Student: A phenylalanine in a strand of our target, the outer-membrane lipoprotein LolB from Comamonas, meets the CDR3 loop of a nanobody through both its backbone and its ring.

The target sequence is: MALQILNPDGSPQDSWSASFQLQGTPSAGQLDIFSPLGSQLALLHWSPDGAWLRQGSEETASDSLPALIERSLGTAVPIEAFFAWLQGHPLQAQGWHADLGQYTQGRISARRTDPLPQAQLKIILQPAP

The starting nanobody is: EVQLVESGGGLVQPGGSLRLSCAASGFTDDDYVTAWFRQAPGKEREGVSGISNDDGVTYYADSVKGRFTISSDNAKNTVYLQMNSLRPEDTAVYYCARVRLGVSTSGDRNQNMYWGKGTLVTVSS

A model of the two together, with the target as the first chain:
């Protein structure tokens, strides 16, 4: 998965990429984030009882899964929309719009145009659907 | 045919330098990271450095930061690893890989990697 935060002129302000393992549902699940070199960058775990983020030796608990997602990814990504996009559903949420035109090839493109700054997300499903 | 070809390995004294090259051919996917991994005798393969072909973002293992520099020449479809201040513990087979970064829901941790055959680097007096 690749993520970009965009300047007002459309150029990249911030950009990063990682591998993800996602398990569970929007209400209870786990997200493992790995560097391109294979090291674990973050582990995000949530349930009806709360959410937790581990980065290295630091562990942060929160009542707000969206806050922990923003901390781990650098921008807010709506978890229900993310799960829907992975299933091939173009759910809109919180200013995010998904392009599923290449979904059968395992490719998802999503963009948030509001609020600013704009954000852009490229997802590759492994395996492809 | 998809290929990754490493070159530039050899024998060097501690404190010396080498430049590794990874030439790619047959790839049509532009969403990848070109990375170097190494495997020393008796150890597991470990990530060394990588560069994103999309935005040029670079990655380094802590053990090589400040000593190794990764770069790309996209016109030649080639990635370079400049290795300076080499130490005996840098001795390994160095592999070039292309890493396709994705989202998996199956519990499989493979990153869809293509591997070169490797080039041996020996740092010894």

How does the binder sit there?

Tutor: Every structure and outcome here comes from prediction, and none from a binding measurement. That residue is target Phe20, counting sequentially along each chain rather than by an antibody scheme. CDR3 forms backbone hydrogen bonds with target Phe20, Leu22, Ile124 and Gln126, and tucks its Val103 among target Phe20, Phe82, Leu86 and Ile123. Binder Val33, Phe37 and Tyr59 cover the target loop carrying Pro36 and Leu37.

Student: The first round changes binder Gly102 to His and Asn112 to Phe, both in CDR3. Is that harmful or helpful?

Tutor: Helpful, according to the prediction, and this becomes the working design. His102 keeps the backbone bond to target Phe20, adds one to Ser19, and lies against Ile124 and Gln126. Asn112 rested on target Gln126, whereas Phe112 only grazes Pro36. The salt bridge to target Arg107 also passes from binder Asp29 to Asp30. This round alone cannot divide the credit.

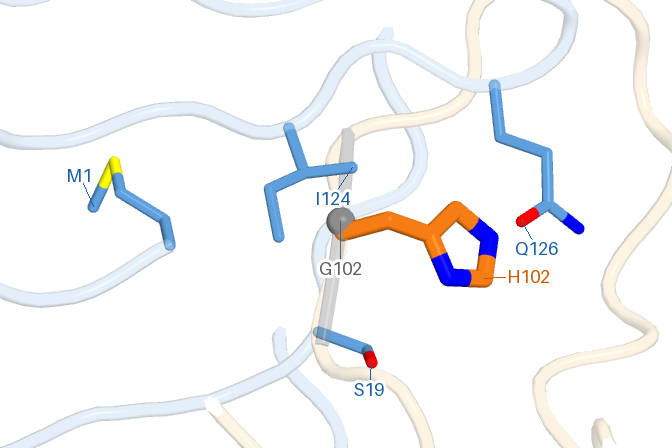
Binder Gly102 to His, with the old residue in gray, the new in orange, and target Met1, Ser19, Ile124 and Gln126 in blue. Here and below, any dashes link polar atoms that lie close in one sampled model; the text follows the consensus of the predictions, so the two can differ.

Student: Does binding rise after Arg109 to Ile in CDR3?

Tutor: Yes, predicted binding rises, and the edit is kept. Arginine lay against target Gln21 and Phe34. Isoleucine holds those contacts and adds Ser19 and Phe20. A compact hydrophobic side chain probably fits this partly aromatic surface better than a long, charged one.

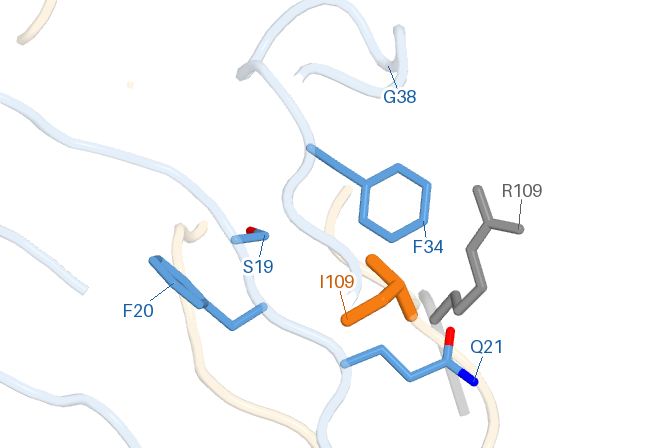
Binder Arg109 to Ile, with target Ser19, Phe20, Gln21 and Phe34.

Student: Would Gly107 to Ser, in the same loop, compromise the binder's hold?

Tutor: Yes, the model suggests it would, severely, so glycine stays. Either residue makes a backbone hydrogen bond to target Gln21, and the contacts don't explain the drop. The loop may need a backbone shape that glycine adopts more easily.

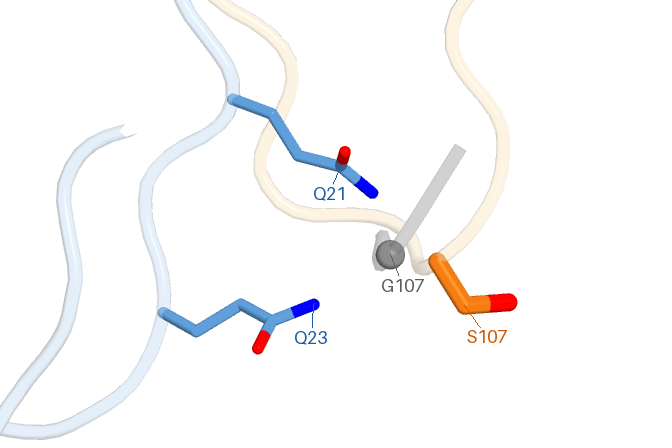
Binder Gly107 to Ser, with target Gln21 and Gln23.

Student: What happens to binding when CDR3's Leu101 goes to Tyr?

Tutor: It is predicted to go down sharply, and the edit is dropped. Leucine touches target Ser17, Ala18 and Pro36. Tyrosine keeps Ser17 but trades the others for Met1, Ala2 and Ile124, while binder Gln111 loses its bond to the backbone of target Ser35. The ring may be too bulky for leucine's place.

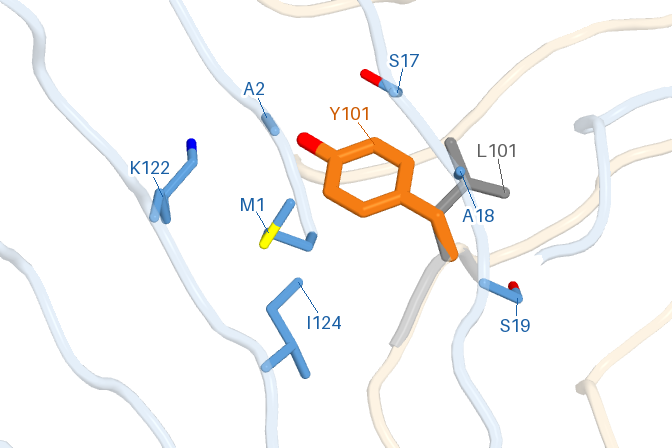
Binder Leu101 to Tyr, with target Met1, Ala2, Ser17, Ala18 and Ile124.

Student: Say we change Asp54 to Tyr in CDR2. Gain, loss, or no real change?

Tutor: No real change in computed binding, so aspartate remains. Its salt bridge with target Lys122 gives way to packing against Ala2 and Lys122, and binder Asp55 gains a hydrogen bond to target Ser15. The new contacts may roughly repay the lost charge pairing.

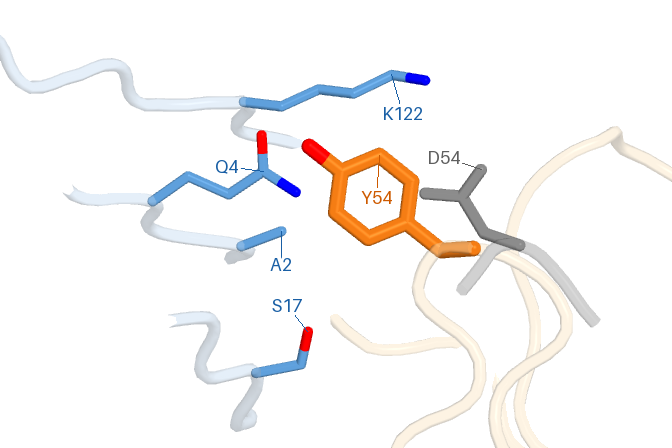
Binder Asp54 to Tyr, with target Ala2, Gln4, Ser17 and Lys122.

Student: Does Ser106 to Phe in CDR3 make this a better binder?

Tutor: No, a far worse one in the prediction, and serine stays. Serine only skims target Pro127, and phenylalanine hardly reaches Gln21. A large hydrophobic ring left with so little cover could be costly, though the contacts don't account for a loss this big.

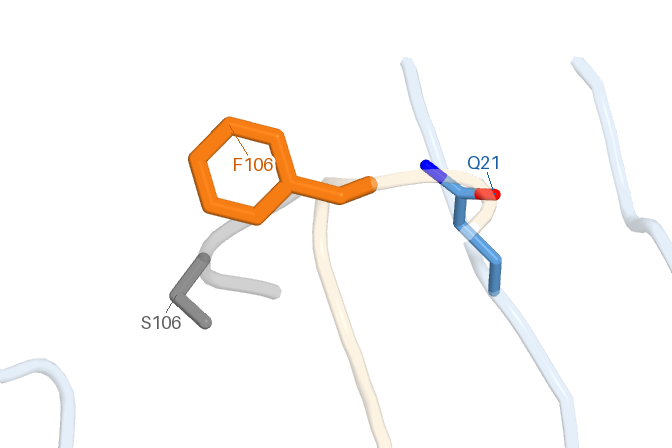
Binder Ser106 to Phe near target Gln21, with the old binder laid onto the new pose.

Student: Is turning binder His102 back to Gly harmful or helpful?

Tutor: Harmful, by the prediction, so histidine is retained. Glycine preserves the backbone bonds to target Ser19 and Phe20 but loses the packing against Ile124 and Gln126, and contacts gained by its neighbors don't compensate. This isolates position 102 and suggests that the histidine ring itself contributes, probably by covering those residues.

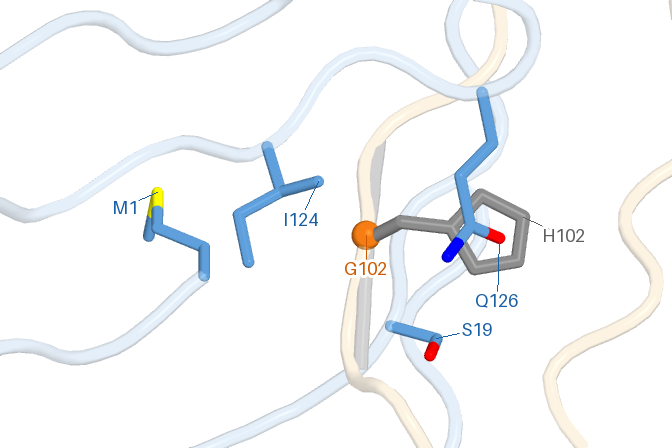
Binder His102 to Gly, with target Met1, Ser19, Ile124 and Gln126.

Student: Does binding rise after Val99 to Pro, near the start of CDR3?

Tutor: No, it is expected to fall steeply, and valine stays. Valine rests on target Pro36, while the variant cannot be placed on the target with confidence. Proline restricts the backbone and removes its amide hydrogen, which here might distort the base of the loop.

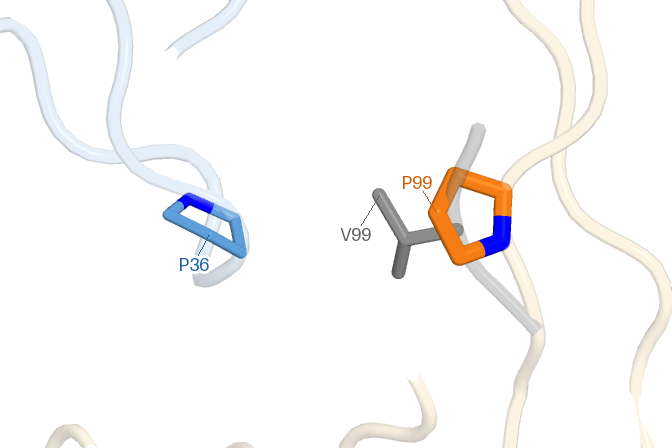
Binder Val99 to Pro near target Pro36, with the variant laid onto the earlier design's pose.

Student: Would Asp108 to Lys together with Gln111 to Phe, both in CDR3, compromise the hold?

Tutor: Yes, badly, as modelled, and neither is kept. In the working design Asp108 merely brushes target Gln21, while Gln111 hydrogen-bonds to Ser19 and the backbone of Ser35. The variant has no reliable placement. Phenylalanine's side chain cannot make those bonds, but the charge reversal may share the blame.

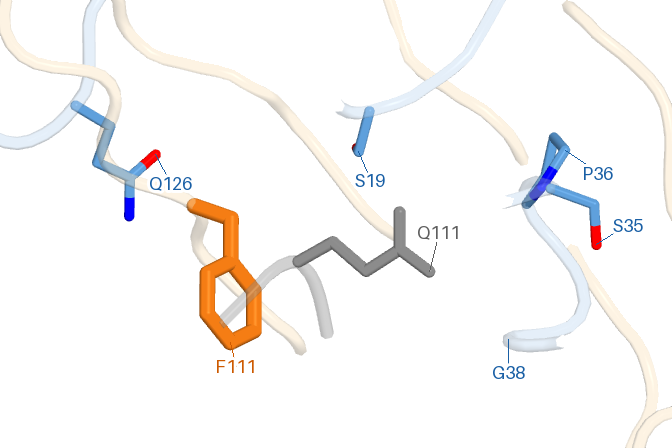
Binder Gln111 to Phe near target Ser19, Ser35 and Pro36, with the variant laid onto the earlier design's pose.

Student: Say the binder carries only Gln111 to Ser. Gain, loss, or no real change?

Tutor: A predicted loss, so glutamine stays. Serine makes no lasting contact with the target, probably being too short to span Ser19 and Ser35. Binder Val99 also loses target Pro36, and binder Gly107 its bond to target Gln21. Polarity alone seems insufficient without reach.

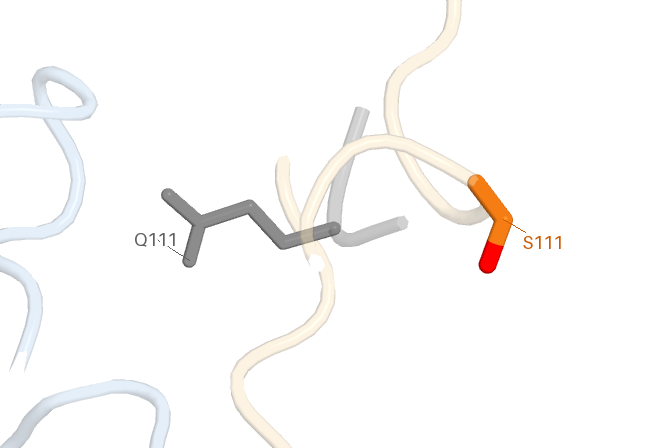
Binder Gln111 to Ser, with the old binder laid onto the new pose and no target residue close enough to draw.

Student: What happens to binding in the CDR3 variant with Ser104 to Arg and Gly107 to Ile?

Tutor: It is computed to drop a long way, and both edits are discarded. Ser104 pairs its backbone with target Phe20 and Leu22, and Gly107 bonds to target Gln21. The variant's position is too uncertain to read contacts from. Bulk may disrupt this close backbone fit, as the earlier serine at 107 hints, but neither edit is isolated.

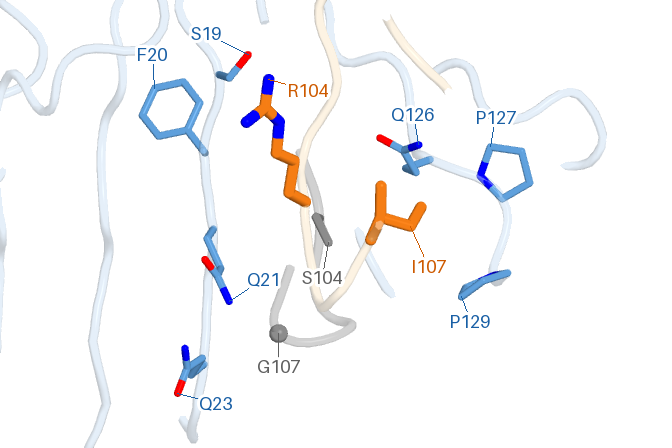
Binder Ser104 to Arg and Gly107 to Ile, with target Phe20, Gln21, Gln23 and Gln126.

Student: Does Ser106 to Asp make the nanobody a better binder?

Tutor: No, it is predicted to be about the same, so the working design keeps serine. Aspartate sits more fully against target Pro127, with no evident benefit. Set beside the phenylalanine result, this suggests a position that tolerates small polar side chains.

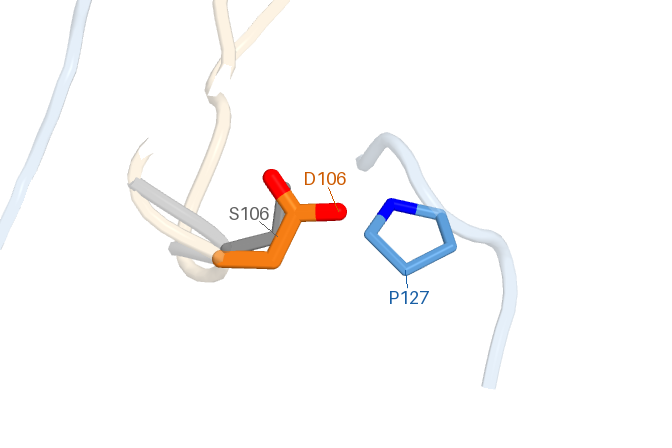
Binder Ser106 to Asp, with target Pro127.

Student: Is binder Val99 to Ile, along with Gln111 to Tyr, harmful or helpful?

Tutor: Very harmful, the model indicates, and neither is carried forward. Ile99 has only a glancing contact with target Pro36, where valine sat firmly. Tyr111 loses glutamine's bonds to target Ser19 and Ser35 and finds no stable replacement. That agrees with the other edits at 111, although isoleucine may contribute too.

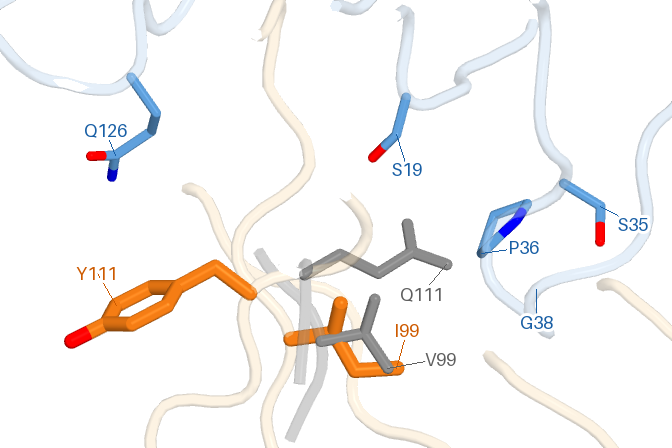
Binder Val99 to Ile and Gln111 to Tyr, with target Ser19, Ser35 and Pro36.

Student: Does binding rise after Leu101 to Pro in CDR3?

Tutor: Yes, it rises in the prediction, and proline joins the working design. It keeps leucine's contacts with target Ser17 and Ala18, gives up Pro36, and gains a backbone bond with Met1. In CDR2, Asp55 and Val57 now engage target Ser15, and Tyr59 bonds to the backbone of target Ser17. Where tyrosine seemed too large, this small, rigid ring may steady the loop in a suitable shape.

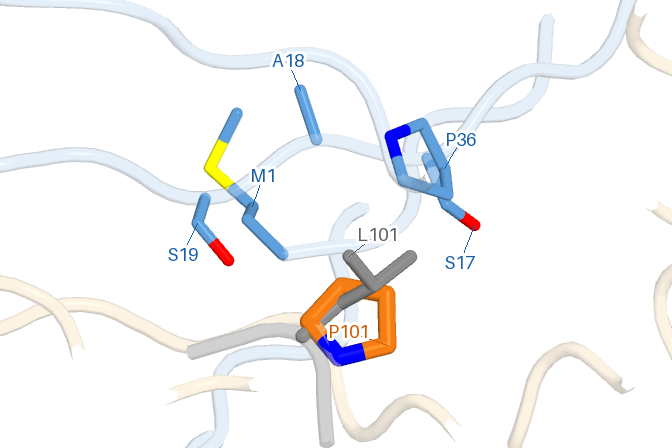
Binder Leu101 to Pro, with target Met1, Ser17, Ala18 and Pro36.

Student: Would Gly50 to Gln with Tyr59 to His, both in CDR2, compromise the hold?

Tutor: Yes, the expected loss is large, so both are dropped. Gly50 lies just within reach of target Leu37, and Tyr59 covers target Pro36 and Leu37 while bonding to Ser17. No trustworthy arrangement emerges for the variant. Crowding at 50, a smaller ring at 59, or both could be responsible.

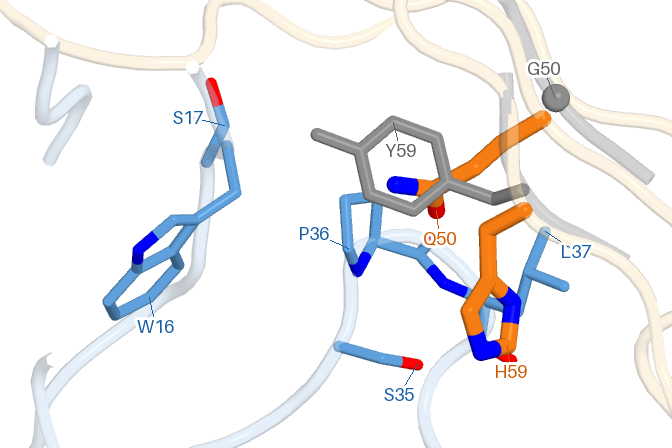
Binder Gly50 to Gln and Tyr59 to His near target Ser17, Pro36 and Leu37, with the variant laid onto the earlier design's pose.

Student: Say we change binder Tyr59 to Leu. Gain, loss, or no real change?

Tutor: A loss in modelled binding, so tyrosine stays. Leucine still contacts target Pro36 and Leu37 but has no hydroxyl for the backbone of Ser17. Tyrosine probably suits this spot because it offers a hydrophobic face and a hydrogen bond together.

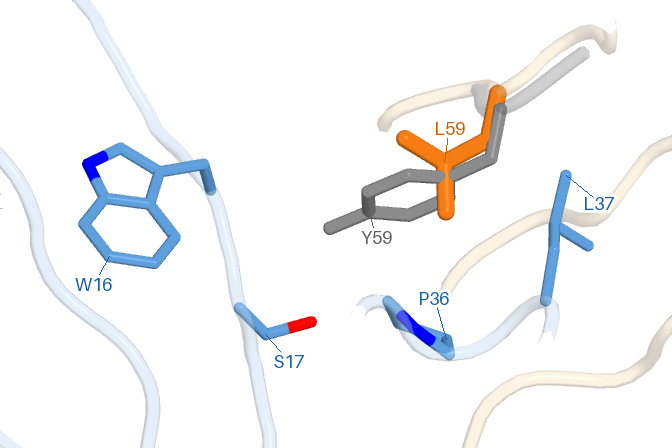
Binder Tyr59 to Leu, with target Trp16, Ser17, Pro36 and Leu37.

Student: What happens to binding with the binder's Gly50 to Asp on its own?

Tutor: It is predicted to fall heavily, and glycine remains. Glycine sat at the edge of target Leu37, and with aspartate the model finds no convincing fit. Putting a charge beside that hydrophobic residue is plausibly costly, and there may be little room for a side chain, which would also fit the glutamine variant.

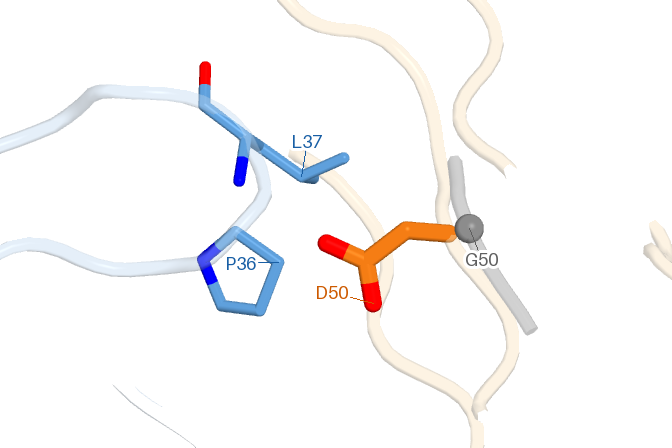
Binder Gly50 to Asp near target Pro36 and Leu37, with the variant laid onto the earlier design's pose.

Student: Do Val103 to Met and Ile109 to Leu, in CDR3, make this a better binder?

Tutor: No, a worse one by prediction, and neither is kept. Met103 retains valine's backbone bonds and its contacts with target Phe20, Leu86 and Ile123, and adds Phe82. Leu109 keeps target Ser19, Gln21 and Phe34 but loses Phe20. That lost contact may matter, as may the branching near the backbone that valine and isoleucine share, but the edits cannot be separated.

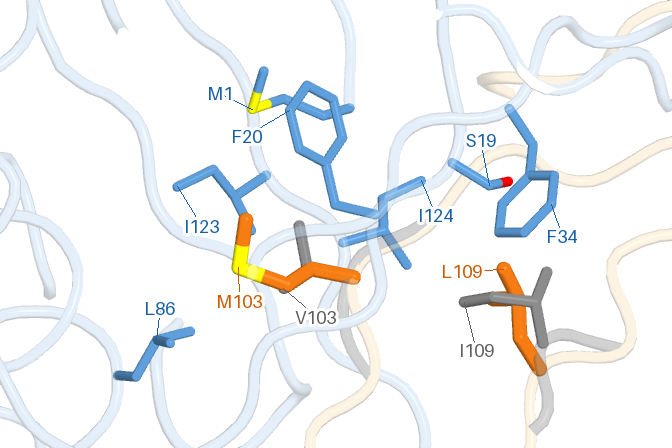
Binder Val103 to Met and Ile109 to Leu, with target Phe20, Phe34, Leu86 and Ile123.

Student: Which design comes out best overall?

Tutor: The one carrying Gly102 to His, Asn112 to Phe, Arg109 to Ile and Leu101 to Pro. It is predicted to bind far better than the start, with a confidently modelled interface, although Phe112 is never assessed alone.

Its sequence is: EVQLVESGGGLVQPGGSLRLSCAASGFTDDDYVTAWFRQAPGKEREGVSGISNDDGVTYYADSVKGRFTISSDNAKNTVYLQMNSLRPEDTAVYYCARVRPHVSTSGDINQFMYWGKGTLVTVSS

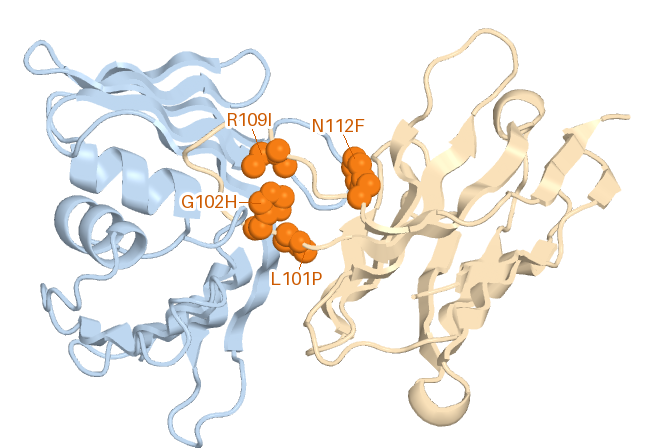
The whole final complex, with the target in pale blue, the binder in pale orange, and side chains that differ from the start as orange spheres.

Student: So what does this target want from a binder?

Tutor: The predictions favor a CDR3 whose residues 102 to 104 pair their backbone with target Phe20, Leu22, Ile124 and Gln126. Along that binder loop they favor a compact proline at 101, a histidine ring at 102, valine in the hydrophobic pocket at 103, and isoleucine at 109 against target Phe20 and Phe34. Binder position 111 seems to need glutamine's reach and hydrogen bonding. Around target Pro36 and Leu37, they favor keeping binder Val99 and Tyr59, whose hydroxyl can also reach the target backbone.

There is some latitude for tyrosine at binder position 54 and aspartate at 106. The predictions argue against replacing binder Gly50 or Gly107, putting proline at 99, shortening Gln111, or placing large aromatic rings at 101, 106 and probably 111.